The target was a bacterial glyoxalase, or possibly one domain of it, with this sequence: MSKKIHIAISTDNLTESIKDYNKRLSASPIIIVENQYALWETETVNFSVRVDKNVPSGSLRHLGWQDSTAEKFSEEKDVNGITWERFNRQNQLDEINQLTN

The starting design was an 84-residue minibinder: SRRRERNEAFLAVARERGAEALRRRGLSPEEVEEIADREIEALRRSLENGRFVFPGAEVEDPNDPTYIFGLAVTEEYLELLEQQ

The predicted pose of the binder on its target:
């Protein structure tokens, strides 16, 4: 499969989110940025959680496609105002690396 | 630093927990030490930047020893986060 759905949400409690989503996804995060972010990549989904205490926990940040044929990160908005990203694995890693301690 | 000291304490415990998981799977002592040394060193580097990278993120087979090691190490890391 060259393309996986990407789902990004906000949380106000990263550790509890990781416990819950580990069970739901039957997987461990492949990357955790301490106190900021966690990313799961399974066979079917690219799921991320980012800490943001300024929005309700569980708020949707964006959707998107992890697509191995993408050459650059891109995004657009759908009819409901939801952002849809398109990126390859390196594009996503580059964005994560911009998160600071 | 306090973060460096925390990370080294964690890495020591995680290394032993991962190694024990591999021994239960019947890996030779040489294989256990090779995997543990490699993966703990990689994890040390990422933790210096505040990042935990799952030892086994690139592995497709959940029975692969590196993945088994990664599960044990991840559980230990989550326990560390709960203590904060």
């Amino acid at each position: 499969m060259s393309k996986k759905i990407h789902i990004a949400i906000s949380t106000d409690n990263l550790t509890e989110s990781i416990k819950d989503y580990n069970k739901r996804l039957s997987a461990s995060p492949i990357i955790i940025v301490e106190n900021q972010y966690a990313l799961w990549e399974t066979e079917t989904v690219n799921f991320s959680v980012r800490v943001d205490k300024n929005v309700p926990s569980g708020s949707l940040r964006h959707l998107g496609w992890q697509d191995s044929t993408a050459e650059k990160f891109s995004e657009e908005k759908d009819v409901n105002g939801i952002t849809w990203e398109r990126f390859n694995r390196q594009n996503q890693l580059d964005e994560i690396n911009q998160l600071t301690n | 630093s306090r973060r460096r000291e925390r990370n080294e304490a964690f890495l020591a415990v995680a290394r032993e927990r991962g190694a024990e998981a591999l021994r239960r799977r019947g890996l030779s002592p040489e294989e256990v030490e090779e995997i543990a040394d490699r993966e703990i060193e990689a994890l040390r580097r990422s933790l210096e930047n505040g990042r935990f990278v799952f030892p086994g993120a690139e592995v497709e087979d959940p029975n692969d020893p590196t993945y088994i090691f990664g599960l044990a190490v991840t559980e230990e890391y989550l326990e560390l986060l709960e203590q904060q």

The site on the target took in strand residues Ile30, Ile31, Ile32 and Val33, flanked by Ser28, Pro29 and Glu34 in loops. Target helices supplied Thr15, Ile18, Lys19 and Asn22, along with Arg89, Ile96, Asn97 and Thr100. All structures and outcomes described here were computed, and none was measured in an experiment. Each design was made from the best one so far, called the reference, and compared with it. Replacements always refer to the binder.

The first design carried p.Arg6Tyr, in helix 1, where the arginine had formed a salt bridge with target Glu34. In terms of predicted binding, this was a large step backward from the reference. No reliable pose emerged. Tyrosine has no positive charge to offer a carboxylate, so loss of the ion pair was a plausible cause.

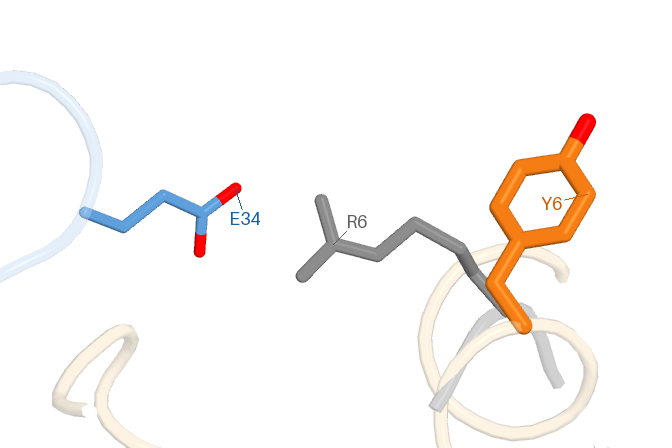
The p.Arg6Tyr replacement near target Glu34, with the old side chain in gray, the new one in orange and target residues in blue. The close-ups each come from a single predicted structure, whose polar contacts are dashed; some don't hold up in repeat predictions, and the text doesn't count them.

The replacement p.Phe54Tyr added a hydroxyl to a loop residue that packed against target Ile30 and shared a backbone hydrogen bond with it. The computed call was that binding went down. Tyr54 kept both contacts, but binder Arg51 lost its hydrogen bond to the target Ile96 backbone, and binder Glu58 its salt bridge with target Arg89. The larger side chain may have shifted the loop.

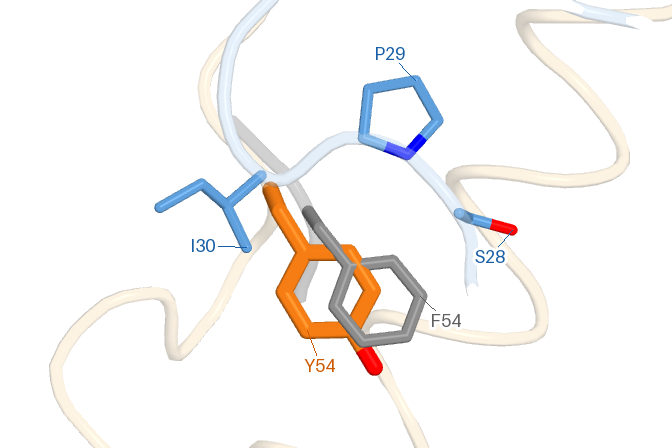
The p.Phe54Tyr replacement with target Ser28, Pro29 and Ile30.

In helix 3, p.Leu81Val/p.Glu82Ile changed a leucine that grazed target Thr15 and a glutamate that packed against target Lys19 and formed a salt bridge with it. Predicted affinity dropped sharply, and the binder could not be placed with confidence. A charge pair was removed, and both new residues were beta-branched, a shape that helices tend to disfavor. Neither replacement could be blamed individually.

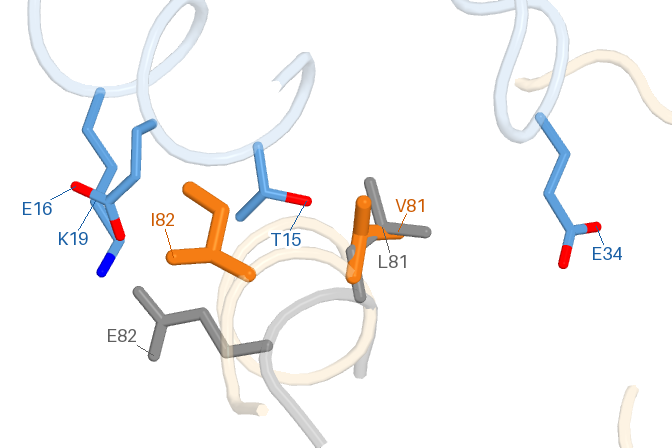
The p.Leu81Val/p.Glu82Ile variant laid onto the earlier design's pose, with target Thr15, Glu16, Lys19 and Glu34.

The replacement p.Arg6Lys exchanged the salt-bridge partner of target Glu34 for another basic residue. With it in place, modelled binding fell, and the pose was uncertain. Charge alone seemed insufficient: arginine reaches slightly farther than lysine, and its guanidinium can engage both oxygens of a carboxylate.

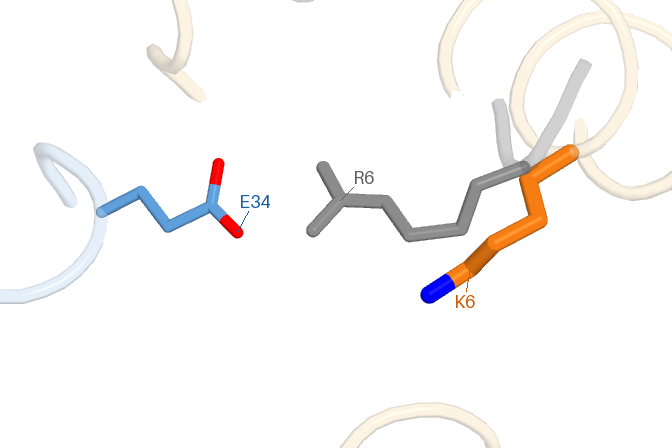
The p.Arg6Lys replacement with target Glu34.

Another design, p.Arg6Val, put a short, nonpolar side chain in place of the same bridging arginine. For predicted binding, this was a major setback relative to the reference, again without a dependable pose. Valine had neither the reach nor the charge to pair with target Glu34, which probably contributed.

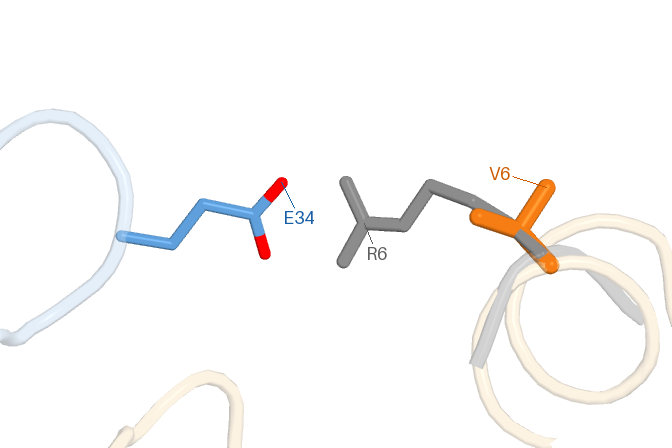
The p.Arg6Val replacement with target Glu34.

In the loop, p.Arg51Asn replaced an arginine that packed against target Asn97 and hydrogen-bonded to the backbone of target Ile96, Asn97 and Leu99. The prediction was that binding went down steeply. No trustworthy arrangement of the complex was found. Asparagine can donate hydrogen bonds, but it may have been too short and polar to cover this surface.

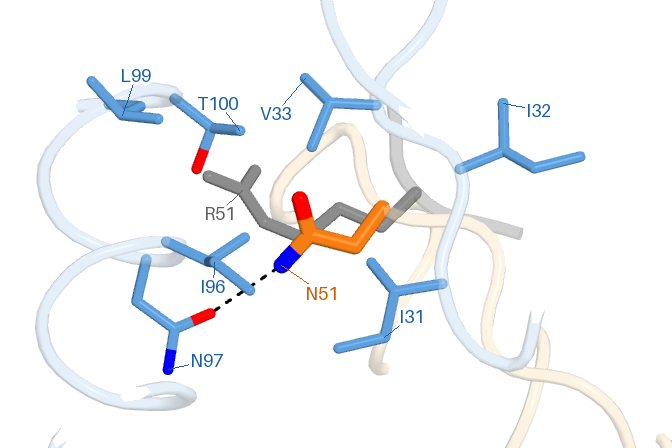
The p.Arg51Asn replacement with target Ile31 to Val33, Ile96, Asn97, Leu99 and Thr100.

The pair p.Arg6Met/p.Glu58Asp altered two salt-bridging residues, the partners of target Glu34 and Arg89 respectively. Predicted affinity declined. Met6 made no lasting contact, while Asp58 kept the bridge to target Arg89, and binder Arg3 took up a bridge with target Glu34. That substitute may have compensated only partly, although the shorter acid could also have carried a cost.

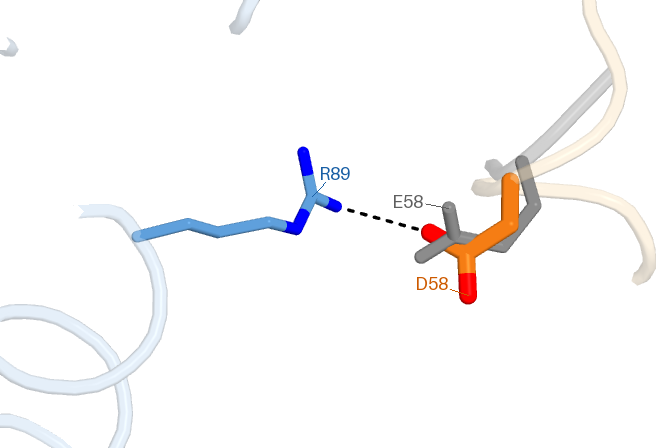
The p.Glu58Asp replacement with target Arg89.

The replacement p.Phe54Ala removed the ring from the loop residue that packed on target Ile30 and paired with its backbone. With alanine in place, modelled binding rose, and this design became the reference. Both Ile30 contacts survived, so neither required the ring. Binder Arg51 gained a hydrogen bond to target Asn97 while losing those to the Ile96 and Asn97 backbone, and binder Gly50 lost its backbone bond with target Glu34. These contacts did not explain the gain, though a small side chain may have let the loop settle more comfortably.

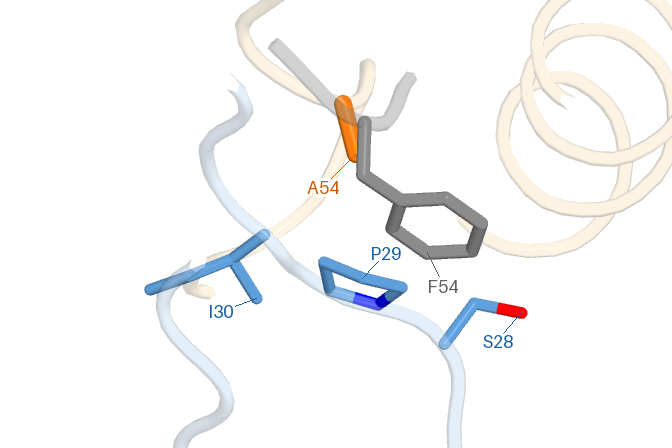
The p.Phe54Ala replacement with target Ser28, Pro29 and Ile30.

On this background, p.Pro62Met changed a loop proline that had no persistent contact with the target. In terms of expected binding, it was a long step back from the reference. The pose became unreliable, and no direct contact of the proline accounted for that. Proline restricts the backbone, so it may have held the binding loop in shape.

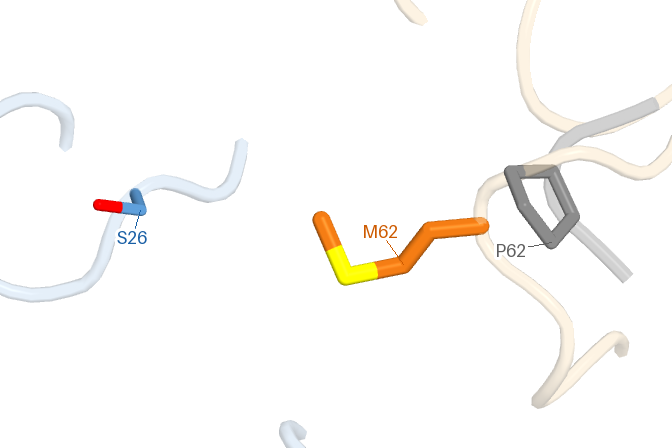
The p.Pro62Met replacement with target Ser26.

The design p.Arg51Asp/p.Ala57Tyr changed two loop positions. Arg51 had hydrogen-bonded to target Asn97 and packed against it and Thr100, while Ala57 had rested on target Ile30. The computed verdict was weaker binding. Asp51 only brushed target Ile32, Val33, Asn97 and Thr100, whereas Tyr57 packed against target Ile30 and Arg89. A short acid probably covered its patch poorly, but the tyrosine's effect could not be separated out.

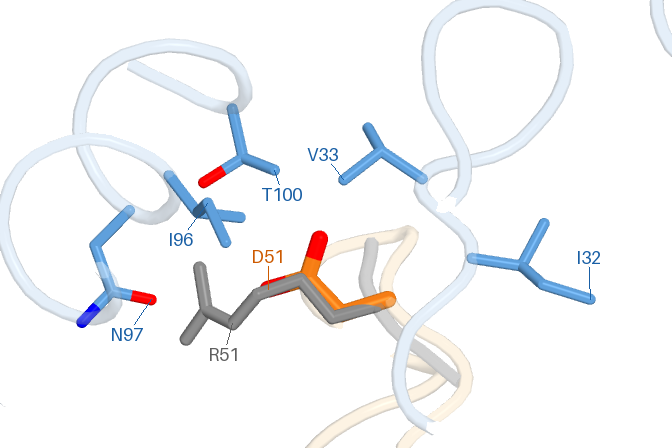
The p.Arg51Asp replacement with target Ile32, Val33, Ile96, Asn97 and Thr100.

In helix 3, p.Leu81Met replaced a leucine that, in the current reference, packed against target Ile32 and Glu34. Predicted affinity went down markedly. Met81 still touched target Ile32 but had exchanged Glu34 for Ile18. Both side chains are hydrophobic, so shape was the likelier issue, with branched leucine perhaps fitting better than the more flexible methionine.

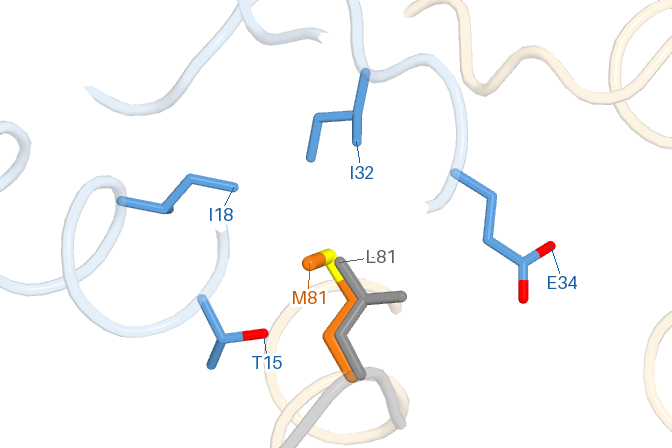
The p.Leu81Met replacement with target Thr15, Ile18, Ile32 and Glu34.

The replacement p.Asn49Ser shortened a helix 2 residue that made only glancing contact with target Thr100. With serine there, predicted binding rose, and the design became the reference, carrying Ala54 with it. Ser49 made a backbone hydrogen bond to target Thr100. The smaller side chain may have allowed a closer approach to this end of the target.

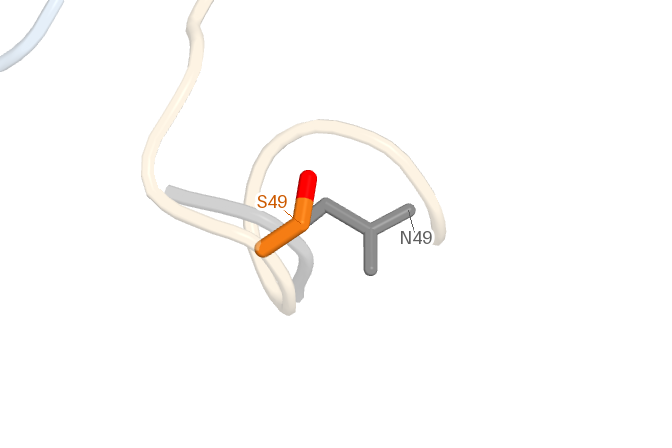
The p.Asn49Ser replacement, with no target residue near enough to be drawn.

Next came p.Arg51Lys/p.Phe52Leu in the loop. Arg51 had packed against target Asn97 and hydrogen-bonded to it, and Phe52 had packed against target Ile32 and paired with its backbone. For modelled binding, the pair was a severe loss relative to the reference, leaving no credible pose. Both replacements kept the general chemical class but removed a broad, flat group, and either or both could have mattered.

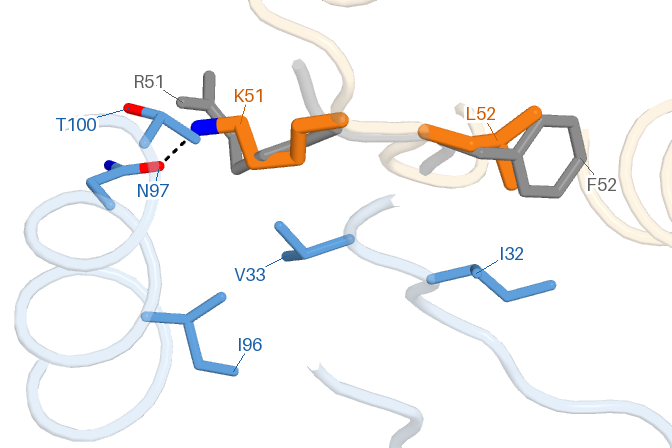
The p.Arg51Lys/p.Phe52Leu replacements with target Ile32, Val33, Ile96, Asn97 and Thr100.

The single replacement p.Arg51Tyr put an aromatic ring in place of the arginine that packed and hydrogen-bonded against target Asn97. The computed call was that binding was about flat, and the reference was retained. Tyr51 reproduced both interactions. This suggested that the position did not need a positive charge, provided the side chain could cover the surface.

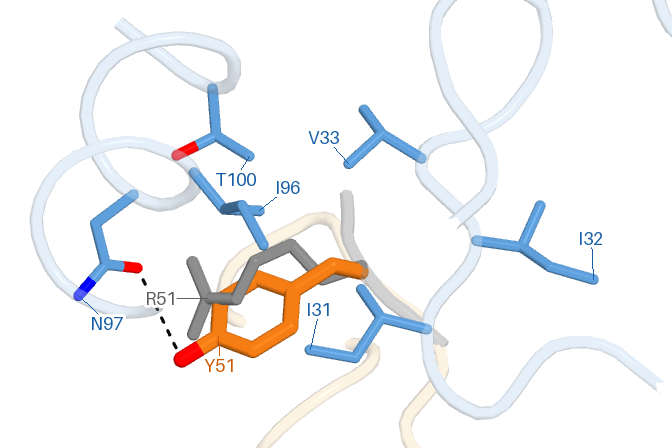
The p.Arg51Tyr replacement with target Ile31 to Val33, Ile96, Asn97 and Thr100.

The replacement p.Glu82Lys reversed the charge of the helix 3 residue lying against target Lys19. Predicted affinity fell a long way. Lys82 held no steady contact with the target. Repulsion between the two lysines was a likely reason, as the old glutamate had been complementary to its neighbor.

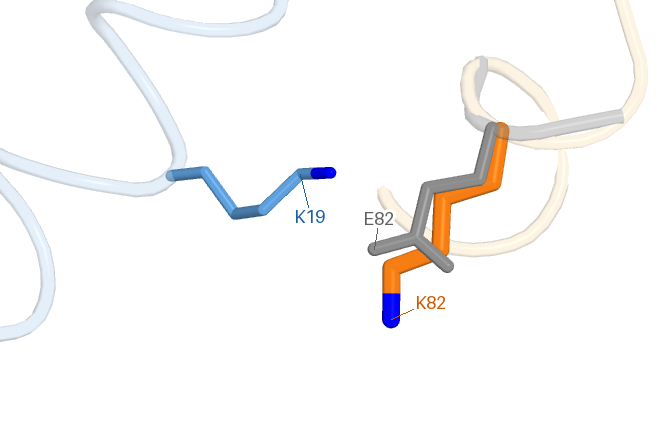
The p.Glu82Lys replacement with target Lys19.

With p.Ala54Leu, a larger side chain went into the loop position that packed on target Ile30 and bonded to its backbone. Modelled binding fell. Leu54 kept both contacts and binder Gly50 regained its backbone bond with target Glu34, but binder Ser49 lost its bond to target Thr100 and binder Leu81 its packing on Glu34. As with the aromatic residues here, bulk seemed to alter the wider fit without adding a partner.

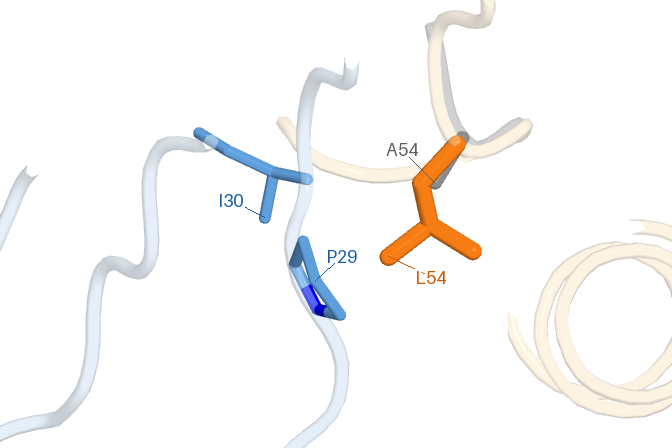
The p.Ala54Leu replacement with target Pro29 and Ile30.

The design p.Arg51Ile/p.Leu78Ile replaced the loop arginine that packed on and hydrogen-bonded to target Asn97, and a helix 3 leucine that only skimmed target Ile18, Asn22, Ser28 and Ile32. In terms of predicted binding, it was an improvement, and it became the reference. Ile51 packed against target Val33, Asn97 and Thr100, and Ile78 against target Ile18, while binder Glu58 stopped packing on target Arg89. Better nonpolar packing plausibly outweighed the lost hydrogen bond, but neither isoleucine was tested alone.

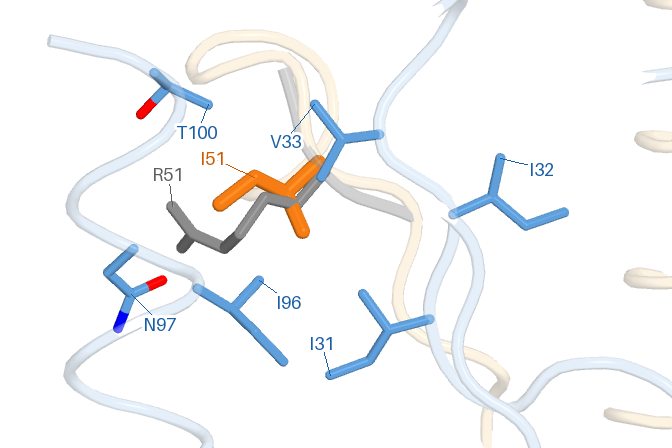
The p.Arg51Ile replacement with target Ile31 to Val33, Ile96, Asn97 and Thr100.

The pair p.Arg6Val/p.Glu82Phe removed the arginine bridging to target Glu34 and a glutamate that by now only lightly touched target Thr15 and Lys19. The prediction was that binding went down. Val6 had no stable contact, while Phe82 packed against target Thr15, Ile18 and Lys19. The missing salt bridge probably contributed, given the earlier result with valine, and the phenylalanine's own effect remained unknown.

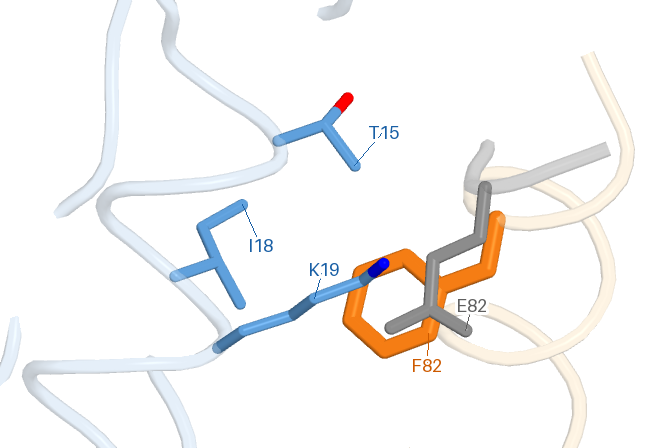
The p.Glu82Phe replacement with target Thr15, Ile18 and Lys19.

The replacement p.Arg6Pro put proline into helix 1 in place of the partner of target Glu34. Predicted affinity decreased. Pro6 made no sustained contact, although binder Glu58 gained packing and a salt bridge with target Arg89, and binder Glu82 packed on target Thr15. These gains apparently did not make up for the lost arginine, and proline may also have disturbed the helix.

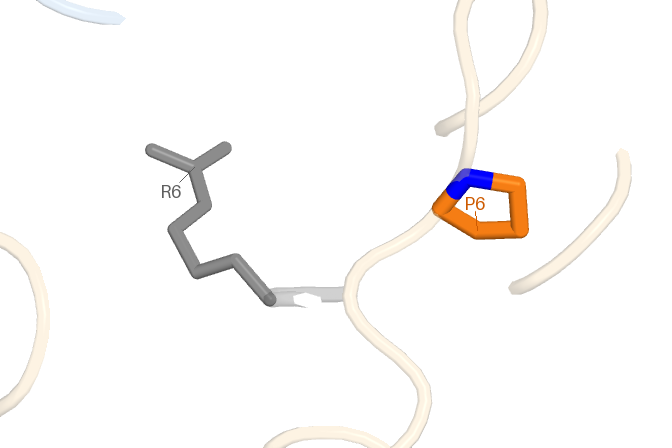
The p.Arg6Pro replacement, with the old binder laid onto the new pose and no target residue close enough to be drawn.

The best design overall was therefore p.Asn49Ser/p.Arg51Ile/p.Phe54Ala/p.Leu78Ile. It was predicted to bind far better than the starting design, and its interface was modelled with confidence. Its sequence was: SRRRERNEAFLAVARERGAEALRRRGLSPEEVEEIADREIEALRRSLESGIFVAPGAEVEDPNDPTYIFGLAVTEEYIELLEQQ

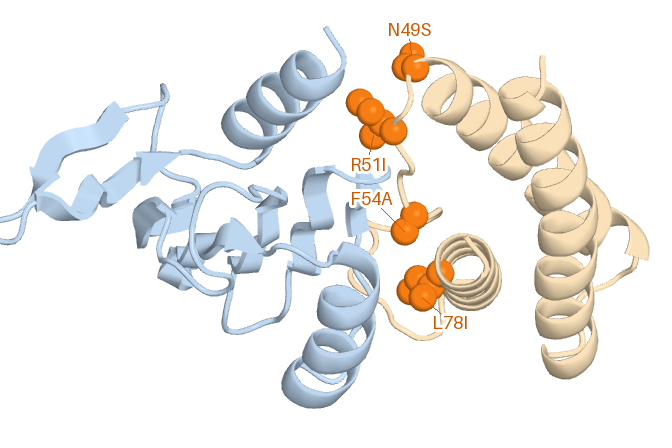
The whole final complex, with the target in pale blue, the binder in pale orange and the side chains that differ from the start as orange spheres.

Taken together, the predictions favored a binder whose loop paired with the target strand, through backbone hydrogen bonds from Phe52 to target Ile32 and from Ala54 to target Ile30. Nonpolar packing surrounded that pairing: binder Phe52, Tyr77 and Leu81 on target Ile32, binder Ala54 and Ala57 on target Ile30, and binder Ile78 on target Ile18. Binder position 51 did best as isoleucine against target Val33, Asn97 and Thr100, though only tested alongside Ile78, while tyrosine there matched arginine. Arginine at binder position 6 supplied the salt bridge to target Glu34, and every design that replaced it did worse.

Elsewhere on the binder, the predictions favored alanine at 54, proline at 62, leucine at 81 and serine at 49, although the serine's hydrogen bond was not among the final contacts. They argued against bulk at 54, short polar side chains at 51, methionine at 62 or 81, and a positive charge at 82, facing target Lys19.